# An antibody Fv against the transcriptional regulator YiaG

The surface this antibody covers on YiaG, a DNA-binding transcriptional regulator from Rhodocyclus tenuis, has two parts. One runs from the end of a helix, through a loop, into the start of the next helix. The other is a loop near the amino terminus. Together they present arginines, lysines, asparagines and a pair of prolines.

Target sequence: MKSINAKTVSGADALALRREKKLNQAQFWGPIGVTQSGGSRYENGRNLPKPIRLLLAIAHGSEADSKKAVAQIRGEAS

Starting Fv: VH: EVQLLESGGGLVRPGGSLRLSCAASEFSISNDQLVWVRQAPGKGLEWVSAISPNGGYTYYADSVKSRFTISRDNSKNTLYLQMNSLRAEDTAVYYCARQRKGSDDPPALWGRGTLVTVSS VL: QSVLTQPPSVSAAPGQKVAVSCSGSSSNIGLYHVSWYQQLPGTAPKLLIYDDDDRPSGIPDRFSGSKSGTSATLGITGLQTGDEADYYCGTSDYSLDADVFGGGTRLTVL

This is the structural model for those sequences.
Amino acid sequence: MKSINAKTVSGADALALRREKKLNQAQFWGPIGVTQSGGSRYENGRNLPKPIRLLLAIAHGSEADSKKAVAQIRGEAS
Amino acid sequence: EVQLLESGGGLVRPGGSLRLSCAASEFSISNDQLVWVRQAPGKGLEWVSAISPNGGYTYYADSVKSRFTISRDNSKNTLYLQMNSLRAEDTAVYYCARQRKGSDDPPALWGRGTLVTVSS
Amino acid sequence: QSVLTQPPSVSAAPGQKVAVSCSGSSSNIGLYHVSWYQQLPGTAPKLLIYDDDDRPSGIPDRFSGSKSGTSATLGITGLQTGDEADYYCGTSDYSLDADVFGGGTRLTVL
């Protein structure tokens, strides 16, 4: 399973991951509060804002990706 | 050579129309988000418009909304900007560009620009 | 006037260093990656920095980028006369639903 780097993850990376997981857009984007139409725009090249990149790592990343993103948000990284 | 080349600029009266083309050489544009950026004489860069790789989403600066239409024909490897209701303020060099969003993306690429002059 | 503010000009001597600032807001730099562009006189812009601090292949490491909060900085060390150019920051803006550029900074190497 491909890791997610919250600094660099793109909408194209999210599309590839969603297809790997065999999820539709509502199933993939809904848990992080993004509508199906918003998710479609991201997958088609709209830039991901920082909160969405972090939530992608938390919701769809590996356990390590999720822990790293949570630590970053909490200010516990170093 | 890998390049973008704009054409279609020229002198036009206010209220007139022009269509700009941007042809890609030695690479396919079909996976790229493409943009138009303009620069008025002696001024800075201004983002004008963007189009998604499949053409399904288009974006415009407020200053050009409803007057300009971005489009692409991936089979002809060409990006277009239809400019209607032109104003003196639209006078600029117009660049097409492929932007780089991340490390896995192709290198950024800018065209040489084409001059649009809107004058009586 | 751009939502990204840059000083109109900066200058330094050959061999010295300079920083070019780009001040934005929580709707742009606070949310999105910053890119930096060099425009040499009479030429098209060229990407120097993407993703806040990454250099494309072929850009020497004396060009660096950094970001803190809602501000970004382009650093240039070992200044050369060939570095005289206009420098622009660029990013997305959530409120405008658009990309934006700073007003540009003219670097003079004296």

Every structure and binding outcome here comes from prediction, and none has been measured. Numbering is sequential along each chain. Antibody residues carry the prefix VH or VL, and those without it belong to the target. Each trial modifies the working design, the best one so far.

## The VL loops and the target's prolines

Trial 1 changes VH serine 52 to aspartate, VL leucine 31 to tyrosine and VL aspartate 54 to glutamate. VH Ser52 rests against Asn44, VL Leu31 lies on Pro49 and Pro51 with a backbone hydrogen bond to Lys50, and VL Asp54 grazes Lys7. This variant is predicted to bind far less strongly and is set aside. It has no reliable modelled placement, so contacts cannot identify the responsible mutation.

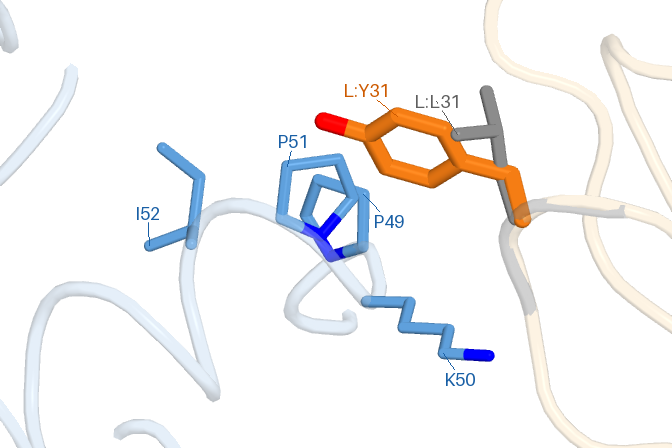
VL leucine 31 (gray) to tyrosine (orange), overlaid on the earlier pose, with target Pro49, Lys50, Pro51 and Ile52 in blue. Here and below, any dashes link polar atoms that lie close in one sampled model; the discussion ignores those that don't recur across predictions.

Trial 2 changes VH tyrosine 59 to asparagine, VH aspartate 105 to glutamine and VL histidine 33 to glutamine. VH Tyr59 just reaches Arg41 and Arg46, and VH Asp105 has no lasting contact. VL His33 lies against Lys7 and Arg53 and hydrogen-bonds to the Lys7 backbone. The combination seems favorable to predicted binding and becomes the working design.

VH Asn59 makes no stable contact, VH Gln105 brushes Ala12, and VL Gln33 keeps only the backbone bond. Elsewhere, VL Leu31 and VL Asp51 gain hydrogen bonds to Arg53 and Lys7 respectively, while VH Tyr57 leaves Ser40 and Asn44 for Arg46. These scattered shifts offer no clear explanation.

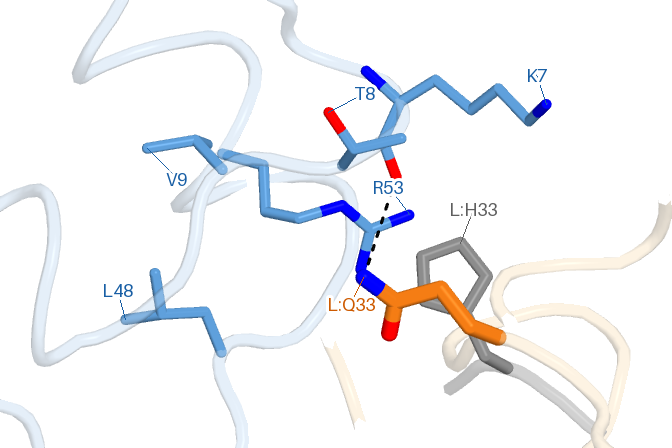
VL histidine 33 to glutamine, with target Lys7, Thr8, Val9, Leu48 and Arg53.

Trial 3 changes VL tyrosine 32 to lysine. The tyrosine ring covers Asn47, Leu48 and Pro49 in the loop between the helices. The variant is predicted to be a far weaker binder than the working design and is dropped. No dependable pose emerges. A flexible, charged chain probably cannot replace a broad ring on this already basic surface.

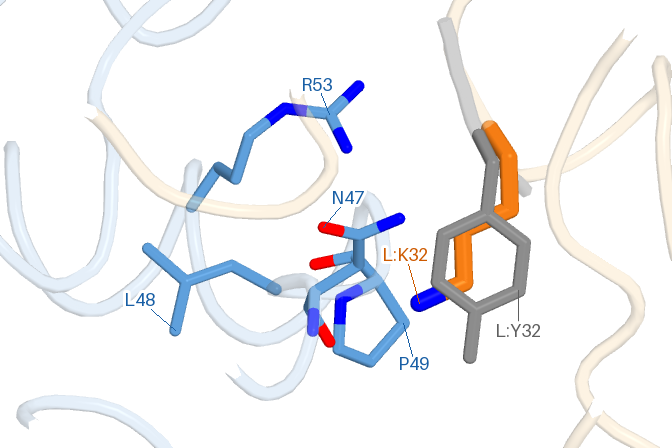
VL tyrosine 32 to lysine, overlaid on the earlier pose, with target Asn47, Leu48, Pro49 and Arg53.

Trial 4 changes VL leucine 31 to glutamine and VL aspartate 97 to tryptophan. The leucine sits on both prolines, and the aspartate, in CDR3, forms a salt bridge with Arg46. The pair is predicted to be highly detrimental to binding and is not kept. The Fv cannot be placed with confidence. Losing either the nonpolar contact or the charge pair could be responsible.

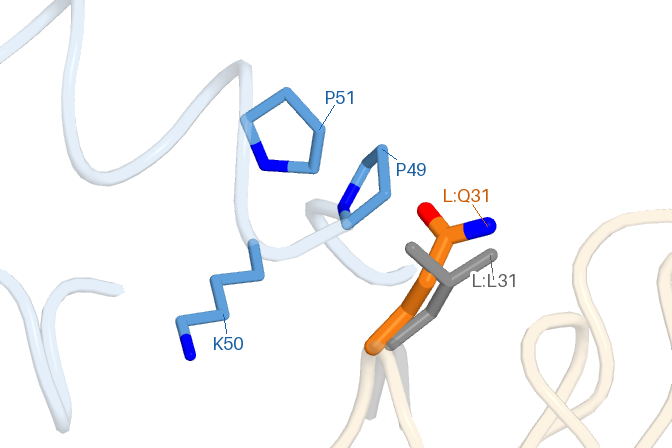
VL leucine 31 to glutamine, with target Pro49, Lys50 and Pro51.

## VH CDR3 and the target's amino terminus

Trial 5 changes VH aspartate 104 to glycine and VL tyrosine 32 to arginine. VH Asp104 pairs with Lys2 but also lies near the like-charged Asp13, while VL Tyr32 covers Asn47 to Pro49. What follows for predicted binding is severe impairment, so the working design stands. The variant's pose is uncertain, but as in trial 3, a positive side chain has replaced the ring, which may be enough to explain the loss.

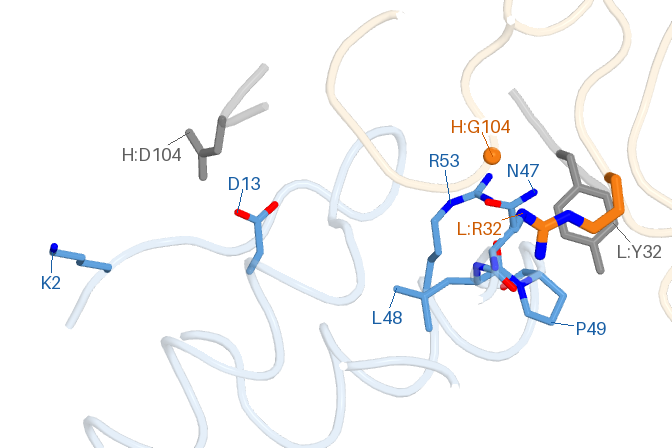
VL tyrosine 32 to arginine and VH aspartate 104 to glycine, with target Lys2, Asp13 and Asn47 to Pro49.

Trial 6 changes VH tyrosine 57 to arginine, VH aspartate 104 to asparagine and VL tyrosine 32 to tryptophan. The old residues meet Arg46, Lys2 and the Asn47 to Pro49 stretch respectively. This variant is expected to bind much less strongly and is discarded. Without a trustworthy pose, the reasons are tentative: tryptophan may be too bulky, or arginine may be repelled by the target's own arginines.

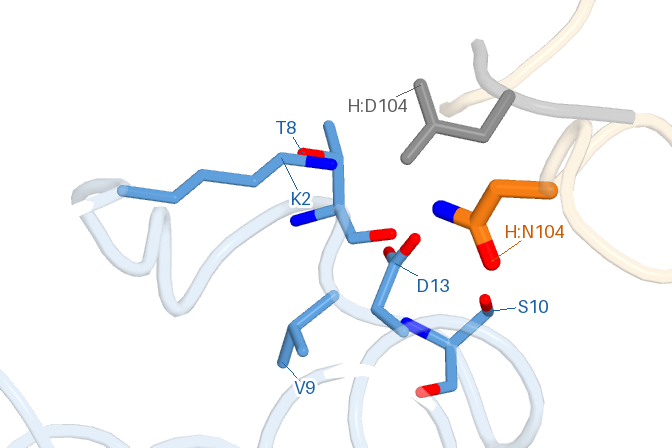
VH aspartate 104 to asparagine, overlaid on the earlier pose, with target Lys2, Thr8 to Ser10 and Asp13.

Trial 7 changes only VH aspartate 104 to valine, at the position near Lys2 and Asp13. The mutation seems inconsequential for predicted binding and is not carried forward. Valine only skims both residues. Giving up an attraction and a repulsion together may roughly cancel, which also points suspicion toward the other mutations in trials 5 and 6.

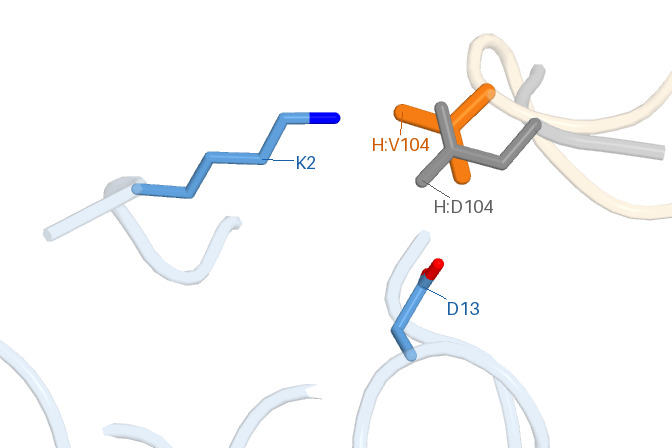
VH aspartate 104 to valine, with target Lys2 and Asp13.

## VH CDR2 and the stretch from Arg41 to Arg46

Trial 8 changes VH tyrosine 57 to aspartate, replacing a ring that leans on Arg46. In predicted binding the variant is about the same as the working design, which stays. The aspartate forms salt bridges with Arg41 and Arg46, but VL Asp51 and VL Asp54 lose their bonds to Lys7. Those losses may offset the gain, and exposed salt bridges often add little because water already solvates the charges well.

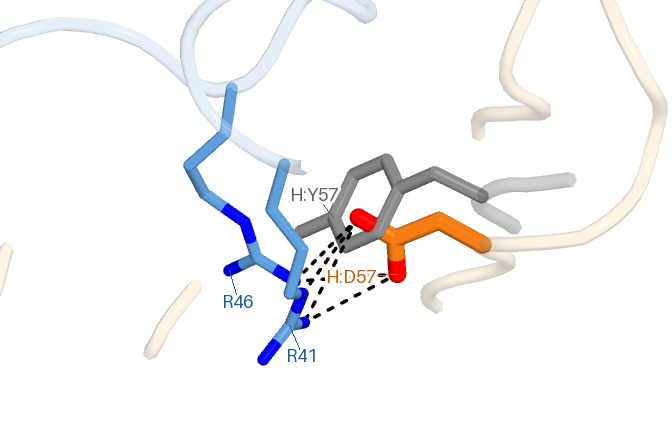
VH tyrosine 57 to aspartate, with target Arg41 and Arg46.

Trial 9 changes VH serine 52 to asparagine and VH asparagine 59 to tryptophan. The serine touches Asn44, and the asparagine has no steady partner. The pair is predicted to be highly beneficial for binding, and both enter the working design.

VH Asn52 hydrogen-bonds to the backbone and side chain of Asn44, VH Trp59 lies across Gly45 and Arg46, and VH Tyr57 moves from Arg46 to Asn44. Glycine leaves the backbone open to a flat ring, and an amide reaches farther than a serine hydroxyl. Both may help, but this trial cannot separate them.

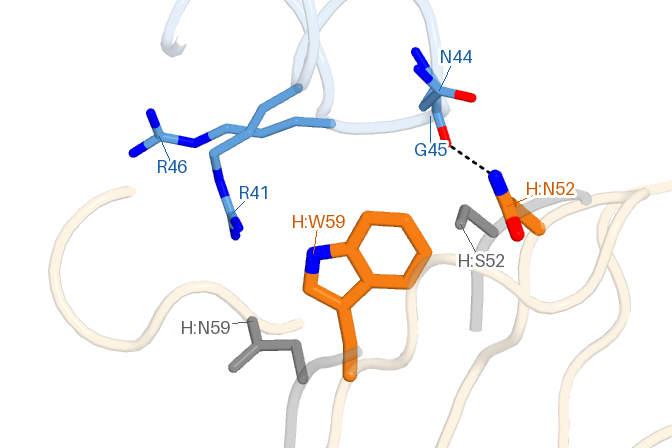
VH serine 52 to asparagine and VH asparagine 59 to tryptophan, with target Arg41, Asn44, Gly45 and Arg46.

## VL CDR1 and the surface around Pro49

Trial 10 changes VL leucine 31 to tyrosine and VL aspartate 97 to glutamine. The leucine covers the prolines, and the aspartate now pairs with both Arg41 and Arg46. The predicted result is impaired binding, and neither is kept. Tyrosine preserves the leucine's contacts, whereas glutamine offers only a hydrogen bond to Arg46. The missing charge is the likelier cause, though it is not tested alone.

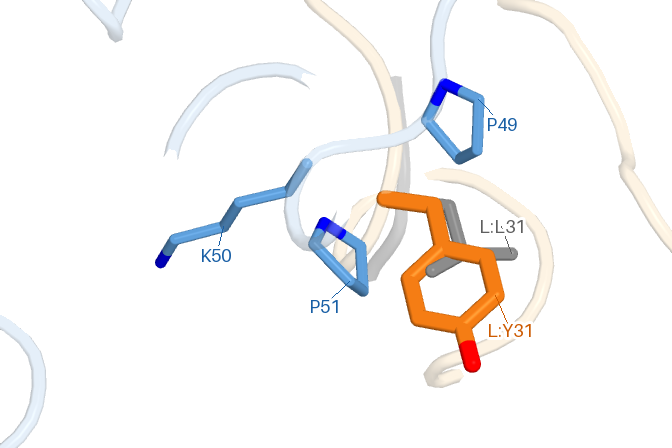
VL leucine 31 to tyrosine, with target Pro49, Lys50 and Pro51.

Trial 11 changes VH tyrosine 57 to arginine and VL tyrosine 32 to phenylalanine. The first ring rests on Arg41 and Asn44, the second on Asn47 to Pro49. The variant is predicted to bind less strongly and is set aside. Phenylalanine covers the same residues, but arginine hardly reaches Asn44. Lost packing and added positive charge at VH position 57 may outweigh the new hydrogen bonds that VH CDR3 makes to Thr8, Ser10 and Asp13.

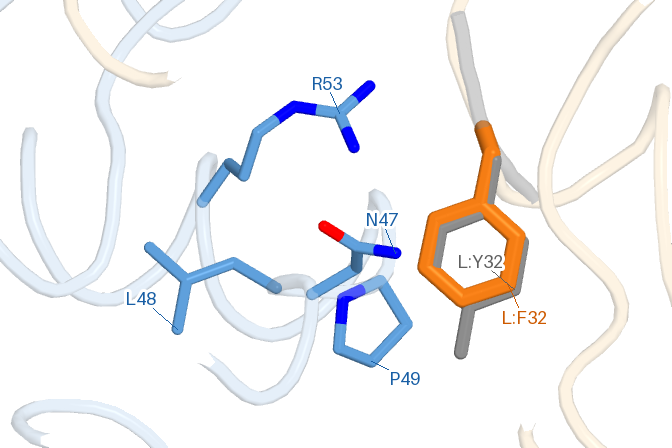
VL tyrosine 32 to phenylalanine, with target Asn47, Leu48, Pro49 and Arg53.

Trial 12 changes VH asparagine 54 to glycine and VL leucine 31 to serine. The asparagine brushes Asn44, and the leucine spans Pro49 and Pro51. Together the mutations seem very unfavorable to predicted binding and are dropped. Glycine makes no lasting contact, and serine keeps the backbone bonds and Pro49 but loses Pro51. Serine may be too small for the proline pair, and glycine may also loosen VH CDR2.

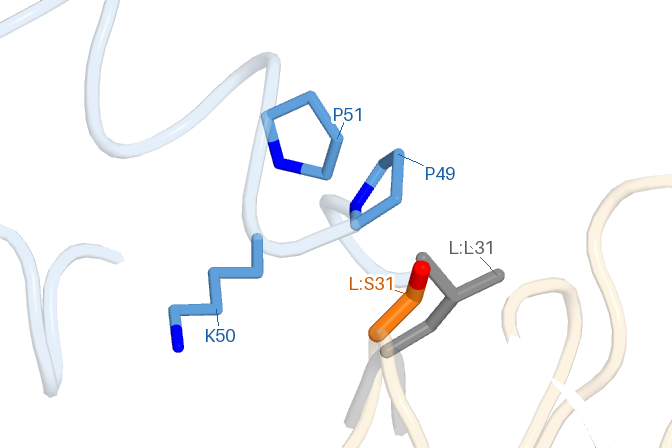
VL leucine 31 to serine, with target Pro49, Lys50 and Pro51.

## The backbone at Gly45 and Lys7

Trial 13 changes VH glutamine 33 to isoleucine, VH tryptophan 59 to tyrosine and VL glutamine 33 to histidine. VH Gln33 grazes Asn44 and Gly45, VH Trp59 covers Gly45 and Arg46, and VL Gln33 bonds to the Lys7 backbone. The variant is predicted to be a far weaker binder than the working design, which is retained.

Isoleucine only skims Gly45, tyrosine covers Arg46 alone, and histidine keeps the Lys7 bond while touching Arg53. VH Asn52 also loses its bond to the Asn44 backbone, suggesting a looser modelled hold on this turn of the target.

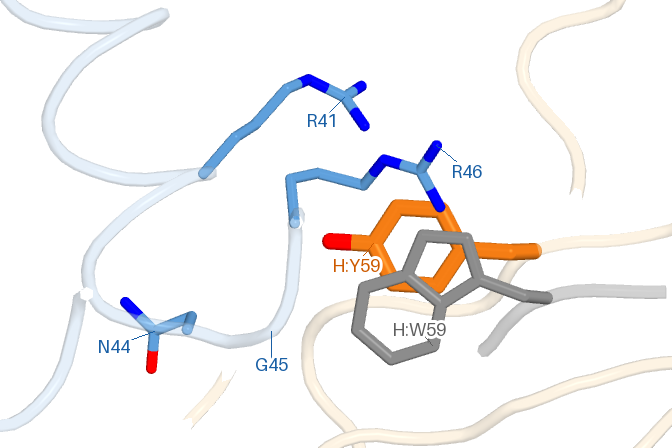
VH tryptophan 59 to tyrosine, with target Arg41, Asn44, Gly45 and Arg46.

Trial 14 changes VH tyrosine 57 to tryptophan and VH tryptophan 59 to histidine. Between them, the old rings cover Arg41 and Asn44 to Arg46. The pair is predicted to be strongly detrimental to binding and is discarded. The new tryptophan makes only glancing contact with Asn44 and Gly45, and histidine has no steady partner. Ring size and position appear to matter beyond aromatic character.

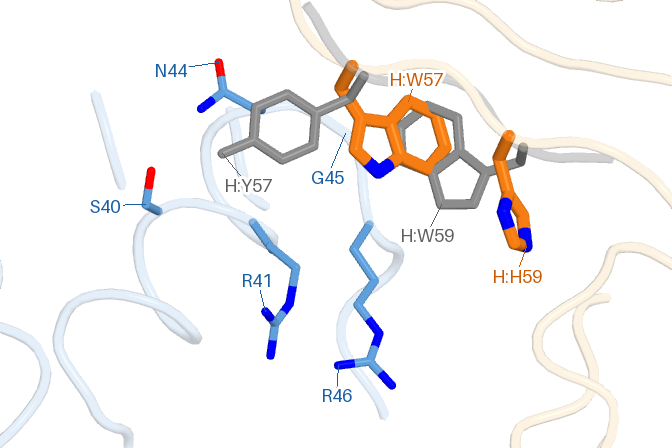
VH tyrosine 57 to tryptophan and VH tryptophan 59 to histidine, with target Ser40, Arg41 and Asn44 to Arg46.

Trial 15 changes only VL glutamine 33 to histidine, at the hydrogen bond to the Lys7 backbone. What follows for predicted binding is enhancement, and this becomes the working design. Histidine keeps the bond and also lies against Lys7, while VH Gln33 and VH Gln105 gain bonds to the Gly45 backbone. The ring probably supplies packing that glutamine lacks. This suggests that the VH mutations drove both the gain in trial 2 and the loss in trial 13, although the backgrounds differ.

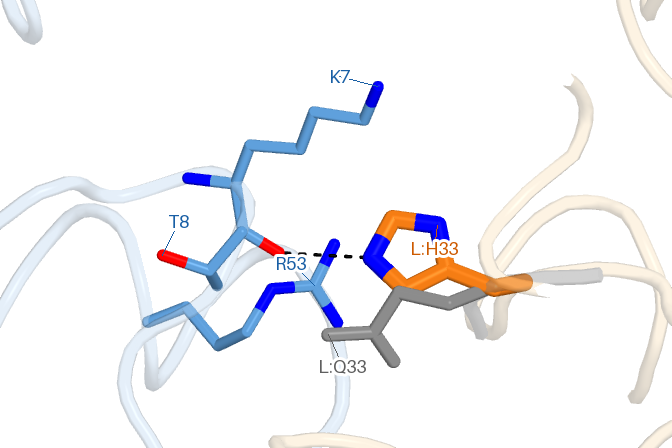
VL glutamine 33 to histidine, with target Lys7, Thr8 and Arg53.

Trial 16 changes only VH tryptophan 59 to tyrosine, replacing the ring over Gly45 and Arg46. The variant is expected to bind less strongly, so tryptophan stays. Tyrosine hydrogen-bonds to the Asn44 backbone, but the packing disappears, VH Asn52 loses its own bond to that backbone, and VH Gln105 releases Gly45 and Asn47. The broader indole probably both covers the turn and helps position its neighbors.

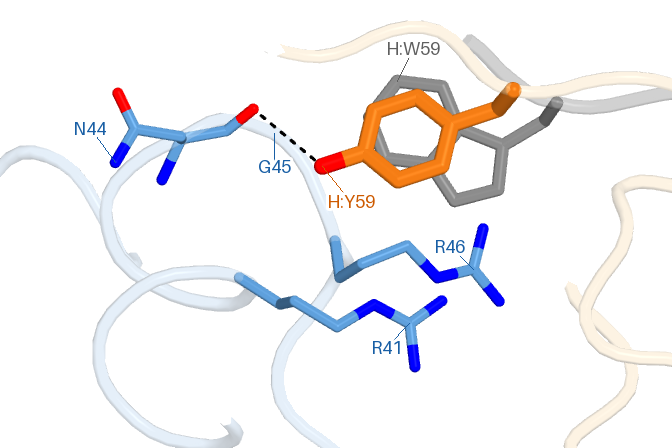
VH tryptophan 59 to tyrosine, beside target Arg41, Asn44, Gly45 and Arg46.

## The interface as a whole

The best design is the one from trial 15, predicted to bind far better than the start and modelled with a confident interface. It carries VH serine 52 to asparagine, VH tyrosine 59 to tryptophan and VH aspartate 105 to glutamine, with VL back at its starting sequence.

Final Fv: VH: EVQLLESGGGLVRPGGSLRLSCAASEFSISNDQLVWVRQAPGKGLEWVSAINPNGGYTWYADSVKSRFTISRDNSKNTLYLQMNSLRAEDTAVYYCARQRKGSDQPPALWGRGTLVTVSS VL: QSVLTQPPSVSAAPGQKVAVSCSGSSSNIGLYHVSWYQQLPGTAPKLLIYDDDDRPSGIPDRFSGSKSGTSATLGITGLQTGDEADYYCGTSDYSLDADVFGGGTRLTVL

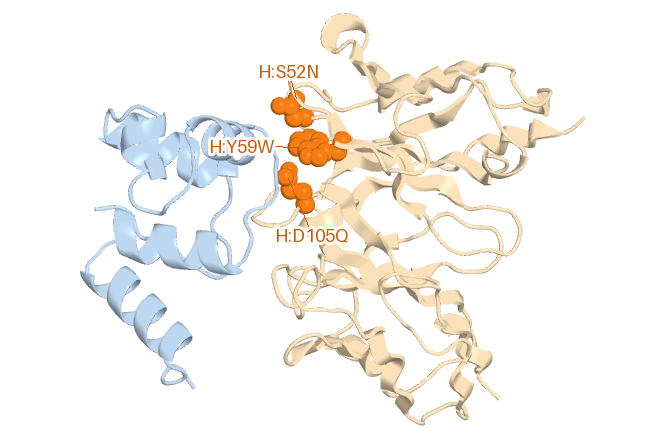
The final complex, with the target in pale blue, the Fv in pale orange and the side chains that differ from the start as orange spheres.

The predictions favor a binder that covers the loop between the helices with well-fitted rings and hydrogen-bonds to its exposed backbone. In VH, that means Trp59 over Gly45 and Arg46, with amides at positions 33, 52 and 105 bonding to Asn44, Gly45 and Asn47, although no amide is tested alone. In VL, they favor Tyr32 over Asn47 to Pro49 and His33 against Lys7. Combined mutations also point to nonpolar VL Leu31 on the prolines and acidic VL Asp97 at Arg41 and Arg46.

There is some latitude at VH position 104, which accepts valine, and VH position 57, which accepts aspartate, at least in the design where they are tried. The predictions disfavor smaller rings at VH position 59 and positive charge at VL position 32. Less directly, they also argue against arginine at VH position 57 and polar replacements for VL Leu31.